User: How does this starting minibinder sit on its target, a mannose-6-phosphate isomerase type II C-terminal domain-containing protein?

Target: MKIVKKPWGQETWFAFTKYYVGKILFIKKGHRLSRQFHRVKHETIYTLKGKYIMELRNSKKIMKEGSVIVIPPKKIHRMYAKYGDITLVEASTPQVEDVVRLEDDYGRNK

Starting binder: QSLFDDPEIRRKILTIAAMIGAHALYLRTGDANLAARYLLRQAKRIGGVTFYYEGPEELPEDVENDEEDDATLRQ

Predicted complex (target, then binder):
């Protein structure tokens, strides 16, 4: 397993294959991930613990424990841990560097 | 055997497996809507799993009910 520290928390990559990637995301209360999309990466995100706001291009949804959402390629999205710390599972296709950051609270959008 | 006796743990394991299956289906077909319909079907079979999908445009409401895979023939 690979641990990747992030300004908002951390990722634990529990699977990394040429067919899929599996991650556990821990996101600290008050932090927002990048407003971003993927060019070709397809992912699903399952809420294990806590609740958060999924900000889509024209809508916001409250994701609670037991919620799963599909993020297809080119779908603008941002996750915001407004209510508390959250733990998510992400499964995706293997394009791990496929991210276009439109806005980032930590200056990583270039 | 004892892990599958806990309904909440069983639900989580099955949901993660379905998530992997959905993106594997996407890899094979290139069809995001097909992968989303598969995952919706699994979420309904598992129970206690709320499913969300907004493709390039908002999904029709009937996608949330998994009736779309046979919605080919309404005159």
């Amino acid at each position: 397993m690979k641990i990747v520290k992030k300004p908002w928390g951390q990722e634990t990559w529990f699977a990394f294959t040429k067919y899929y990637v599996g991650k556990i995301l821990f996101i600290k209360k008050g932090h927002r991930l990048s407003r971003q999309f993927h060019r070709v990466k397809h992912e699903t995100i399952y809420t294990l613990k806590g609740k958060y706001i999924m900000e889509l291009r024209n809508s916001k949804k409250i994701m609670k424990e037991g919620s799963v959402i599909v993020i297809p390629p080119k779908k603008i999205h941002r996750m915001y841990a407004k209510y508390g710390d959250i733990t998510l599972v992400e499964a995706s296709t293997p394009q791990v560097e496929d991210v276009v950051r439109l806005e980032d609270d930590y200056g990583r959008n270039k | 055997q004892s892990l599958f006796d806990d309904p909440e743990i069983r639900r989580k394991i099955l949901t993660i497996a379905a998530m992997i299956g959905a993106h594997a289906l996407y890899l094979r077909t290139g069809d995001a809507n097909l992968a989303a319909r598969y995952l919706l079907r699994q979420a309904k079979r598992i129970g206690g799993v709320t499913f969300y999908y907004e493709g390039p445009e908002e999904l029709p409401e009937d996608v949330e009910n998994d009736e779309e895979d046979d919605a080919t023939l309404r005159q």

Advisor: The binder's first helix lies across target strands bearing Thr44, Tyr46 and Val89. Beside it, a short binder strand pairs with the backbone of target Gly66, Val68 and Val70. All structures and outcomes here are computed predictions, untested by experiment.

User: Binder Phe51 rests against target Val68 and Val70. How does changing Phe51 to Gly compare with the start?

Advisor: This design is predicted to bind far more weakly, with no reliable placement on the target. Glycine removes the side chain and frees the backbone, which probably unsettles the pairing strand.

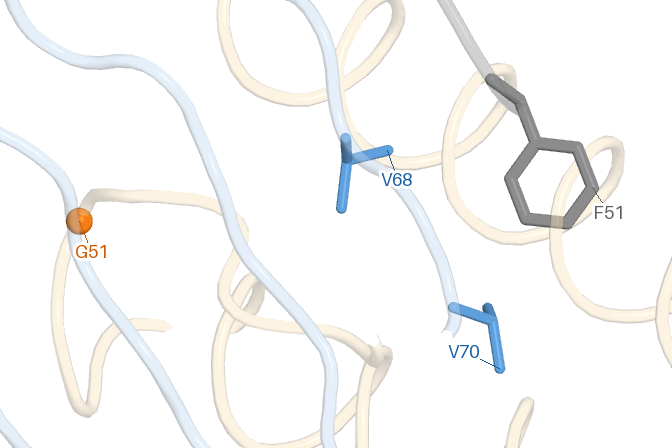
Phe51 to Gly, overlaid on the earlier pose, with the old side chain gray, the new residue orange, and target Val68 and Val70 blue. These views use one predicted model apiece and draw its polar contacts as dashes; the discussion ignores those that don't recur across predictions.

User: Binder Thr50 pairs with target Gly66 and Val68 and touches Ser67. Does Thr50 to Glu favor binding or disfavor it?

Advisor: Neither, the predictions suggest. Glutamate keeps those contacts and adds a hydrogen bond to target Ser67, so the backbone pairing may matter most. The start remains the running best.

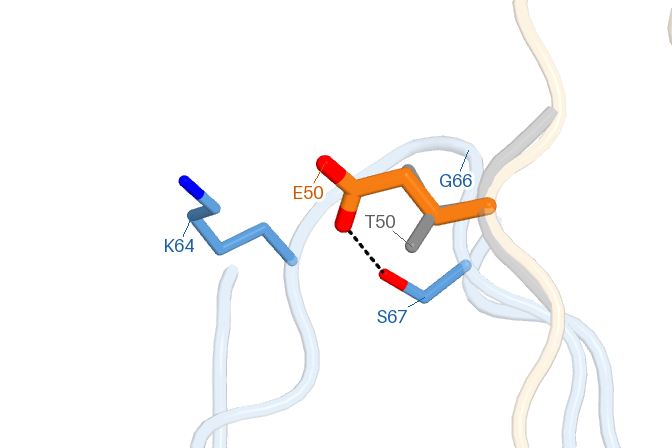
Thr50 to Glu beside target Lys64, Gly66 and Ser67.

User: Binder Val49, just before the strand, touches target Val68. Would Val49 to Ser leave binding unaffected?

Advisor: No, predicted binding drops sharply, and the binder's position becomes uncertain. Small, polar serine is probably a poor partner for the target's hydrophobic valine.

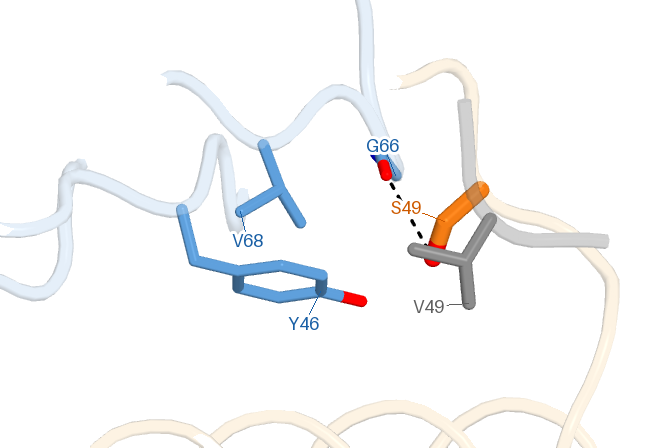
Val49 to Ser near target Tyr46, Gly66 and Val68.

User: Just after the strand, binder Tyr53 lies against target Val70 and Pro72. Describe how the Tyr53 to Asp design binds.

Advisor: Far more weakly than the running best in the prediction, with no dependable pose. A short, charged side chain likely cannot cover this nonpolar patch as the ring does.

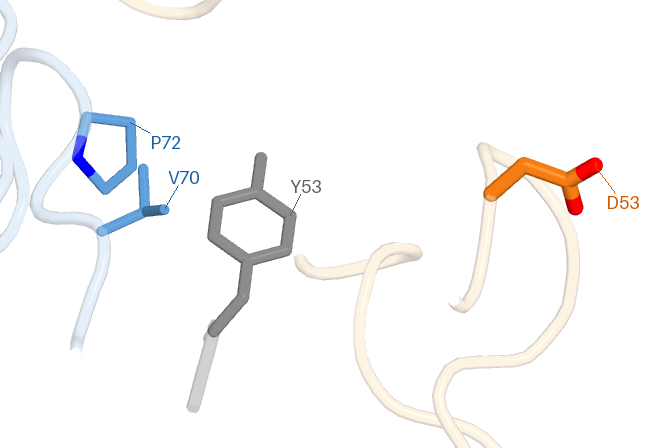
Tyr53 to Asp, overlaid on the earlier pose, with target Val70 and Pro72.

User: Back at the binder ring touching target Val68 and Val70, does Phe51 to Val help or hurt?

Advisor: It helps predicted binding, and this design becomes the running best. Valine only grazes those residues, and binder Met19 and Leu39 lose some packing, so these contacts do not explain the gain. Valine's branched shape suits strands and may steady this one.

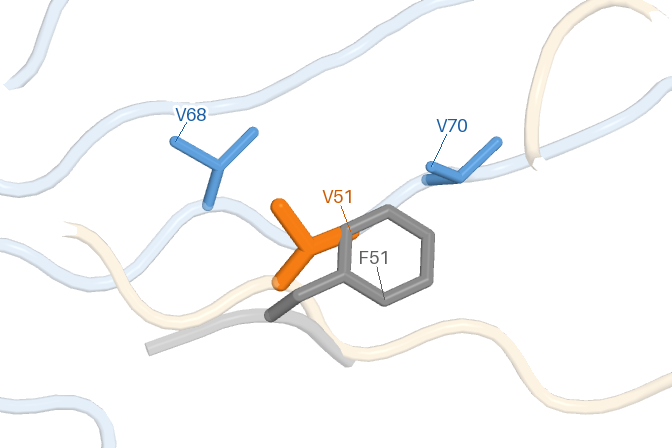
Phe51 to Val opposite target Val68 and Val70.

User: With Val51 carried forward, binder Tyr53 still meets target Val70 and Pro72. Is it true that Tyr53 to Leu would make no difference?

Advisor: No, modelled binding falls steeply. Leucine reaches target Val70 but not Pro72, and among other shifts, binder His23 loses its hydrogen bonds to target His42. Since aspartate also fares badly, the position may need a broad ring.

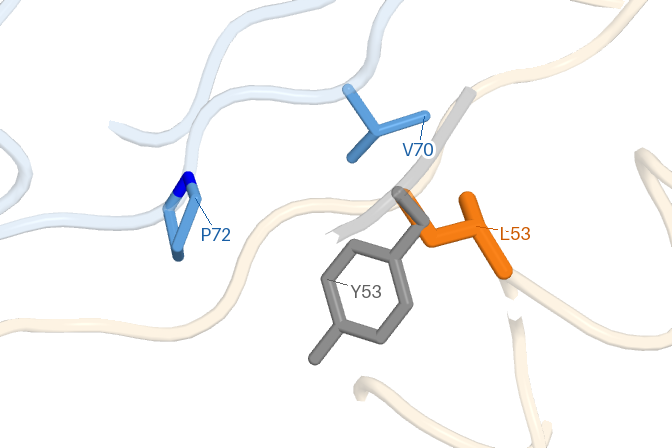
Tyr53 to Leu beside target Val70 and Pro72.

User: In the binder's first helix, Ile16 contacts target Tyr46 and Val89. How does Ile16 to Leu compare with the running best?

Advisor: It is expected to bind much more weakly. Leucine keeps both partners, but binder Met19 loses target Val89 and Ala91, and binder Ile20 loses target Tyr20. The different branching may shift the helix, at a cost that a new salt bridge from binder Lys12 to target Glu65 does not repay.

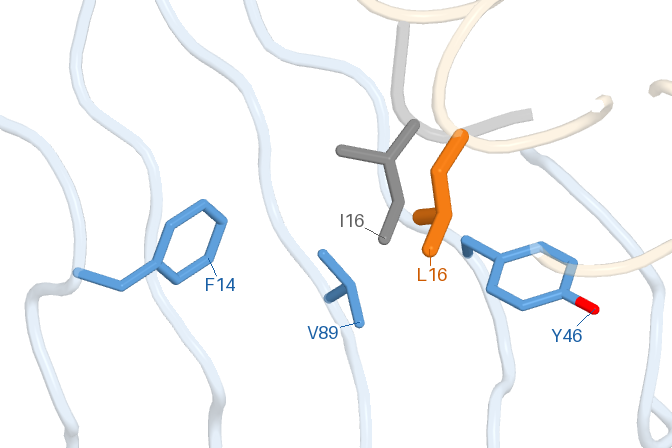
Ile16 to Leu among target Phe14, Tyr46 and Val89.

User: Binder His23 now nestles against target His42, Glu43, Thr44, Ala91 and Ser92, hydrogen bonding to His42, Thr44 and Ala91. Does His23 to Tyr favor binding or disfavor it?

Advisor: It strongly disfavors predicted binding, and no trustworthy pose emerges. The larger ring probably lacks room between the helix and the target.

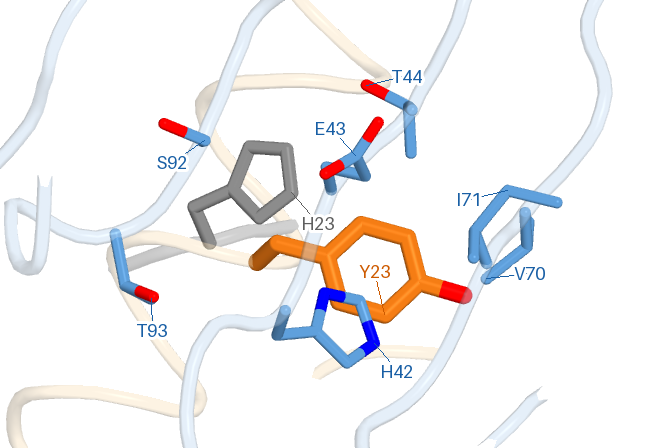
His23 to Tyr, overlaid on the earlier pose, with target residues including His42, Thr44 and Ser92.

User: Binder Val51 only brushes target Val68 and Val70. Would binding be unaffected by Val51 to Met?

Advisor: No, computed binding drops a long way. Methionine touches them just as lightly, so contacts offer no explanation. Valine's lead over phenylalanine, glycine and methionine fits a need for a compact residue that supports the strand.

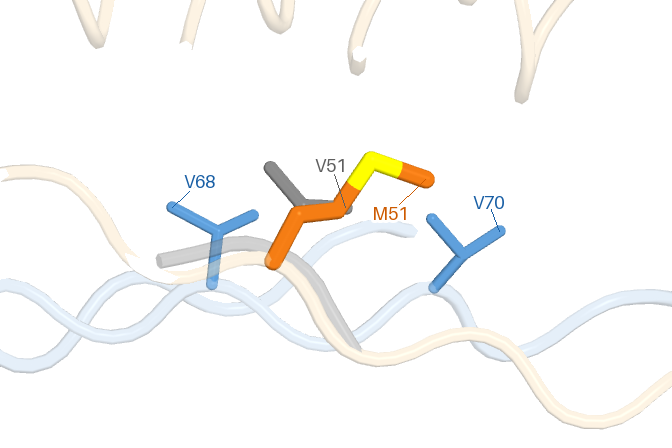
Val51 to Met opposite target Val68 and Val70.

User: Binder Tyr52 pairs with the backbone of target Val68 and Val70 and lies against Lys61, Met63, Ser67 and Ile69. Describe binding after changing Tyr52 to Arg.

Advisor: It is predicted to be far weaker, with the binder's placement unresolved. Arginine's positive charge may sit poorly near target Lys61 and the hydrophobic Met63 and Ile69.

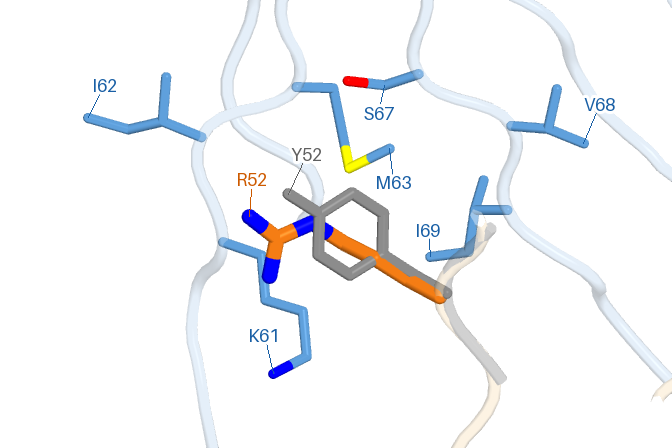
Tyr52 to Arg with target residues including Lys61, Met63 and Ile69.

User: Binder Gly48, in a loop, just skims target Gly66. Does Gly48 to Arg work for binding or against it?

Advisor: Neither, it seems from the prediction. Arginine also makes only glancing contact and probably faces solvent. The change is not kept.

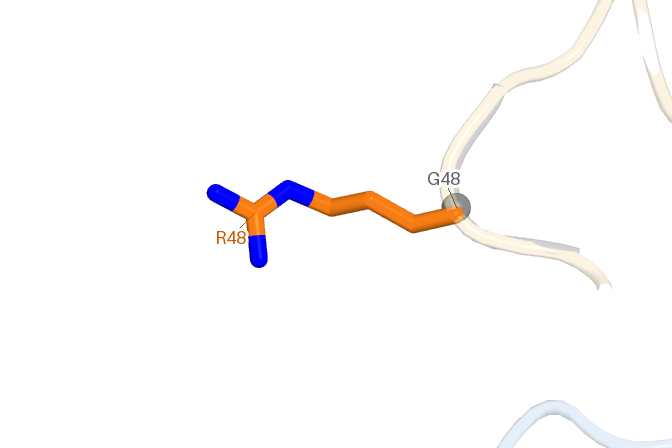
Gly48 to Arg, with no target residue near enough to draw.

User: Binder Leu27, late in the first helix, touches target Tyr19, Thr93 and Pro94. Is it true that Leu27 to Gln would leave binding as it is?

Advisor: No, predicted binding drops. Of those partners, glutamine keeps only Pro94. Its polar amide likely suits these target loops less well than leucine's hydrophobic tip.

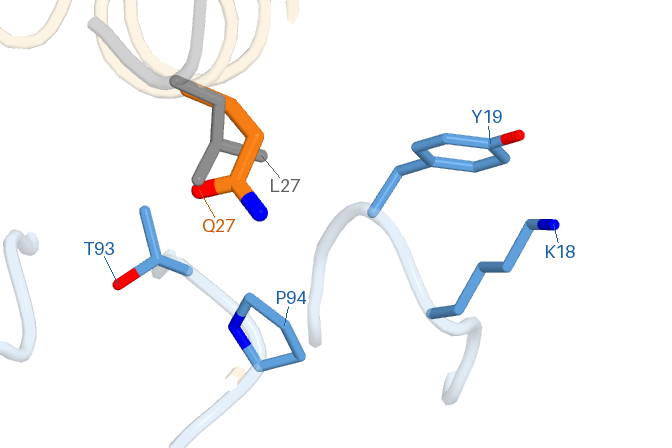
Leu27 to Gln near target Lys18, Tyr19, Thr93 and Pro94.

User: Returning to the binder ring over target Lys61, Met63, Ser67 and Ile69, how does the Tyr52 to Leu design bind?

Advisor: About as well as the running best, as modelled, so tyrosine stays. Leucine preserves the backbone pairing and the packing against target Met63 and Ile69. Given the arginine result, hydrophobic cover seems to be what this side chain supplies.

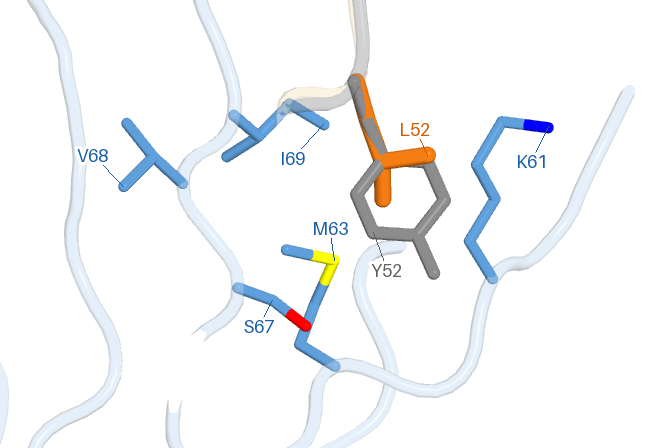
Tyr52 to Leu with target residues including Met63, Val68 and Ile69.

User: On the binder's helix, Tyr26 meets target His42 and Pro73. Does Tyr26 to Thr favor binding or disfavor it?

Advisor: It heavily disfavors computed binding. Threonine retains target His42 but loses Pro73, probably because it is too short to span both loops.

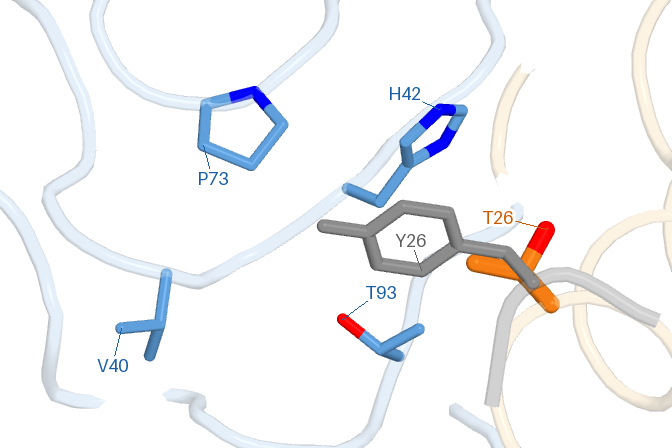
Tyr26 to Thr near target Val40, His42, Pro73 and Thr93.

User: Binder His23 still hydrogen bonds to target His42, Thr44 and Ala91. Would His23 to Ala leave binding unaffected?

Advisor: No, predicted binding rises, making this the running best. Alanine touches only target Ser92, but binder Ile16 gains target Phe14, and binder Met19 regains target Ile45 and Val68, while binder Tyr53 and Glu54 shed some contacts. Together with the tyrosine result, this suggests a cramped spot where a small residue lets the helix settle.

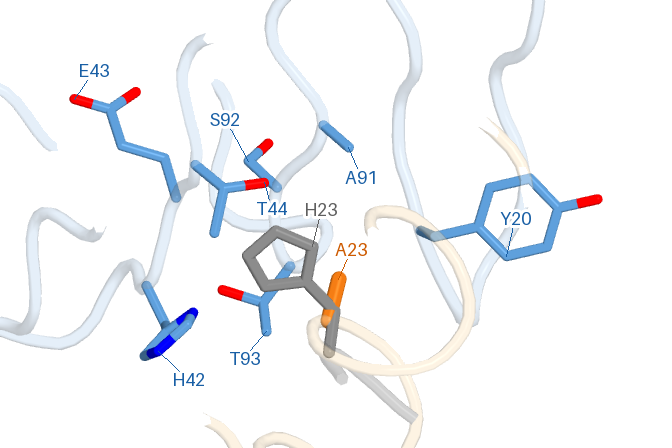
His23 to Ala with target residues including His42, Thr44, Ala91 and Ser92.

User: With Ala23 and Val51 in place, binder loop residue Leu59 touches target Lys74. How does Leu59 to His compare?

Advisor: It is predicted to bind much as the running best does, and is not kept. Histidine trades that contact for a backbone hydrogen bond to target Arg57, while binder Pro60 takes up target Lys74. The loop seems able to adjust.

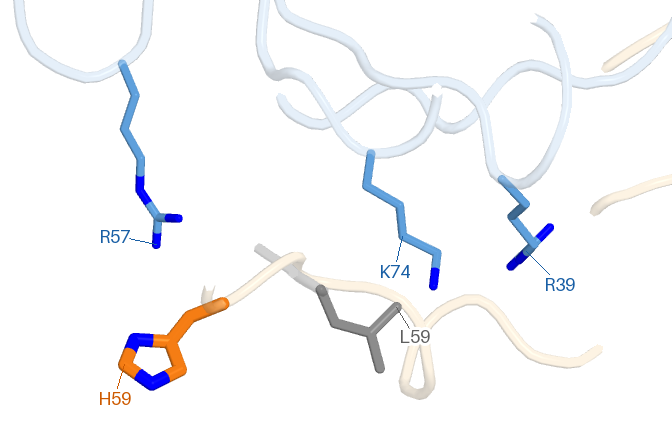
Leu59 to His near target Arg39, Arg57 and Lys74.

User: Which design is best overall?

Advisor: The one combining Phe51 to Val and His23 to Ala, which is predicted to bind far better than the start.

Its sequence: QSLFDDPEIRRKILTIAAMIGAAALYLRTGDANLAARYLLRQAKRIGGVTVYYEGPEELPEDVENDEEDDATLRQ

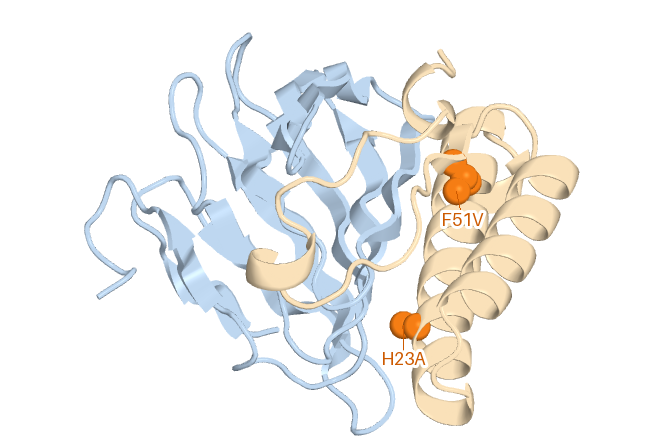
The final complex, with the target pale blue, the binder pale orange, and the changed binder side chains, Ala23 and Val51, as orange spheres.

User: What does this target want from a binder?

Advisor: The predictions favor a hydrophobic helix face beside a paired strand. On the binder's helix, they prefer isoleucine at 16, small alanine at 23, a long-reaching ring at 26 and nonpolar leucine at 27. Binder Met19 packs broadly around target Tyr46 and Val89, though no change tests it.

Around the binder's strand, they favor valine at 49 and 51, backbone pairing through 50 and 52, tyrosine or leucine at 52 over target Met63 and Ile69, and tyrosine at 53 against target Val70. Binder positions 48, 50 and 59 each tolerate the polar or charged replacement tried.

They argue against bulk at binder position 23, glycine or methionine at 51, a short side chain at 26, polar replacements at 27 and 49, and charge at 52 or 53. Hydrophobicity alone appears insufficient, since leucine at either 16 or 53 greatly weakens predicted binding.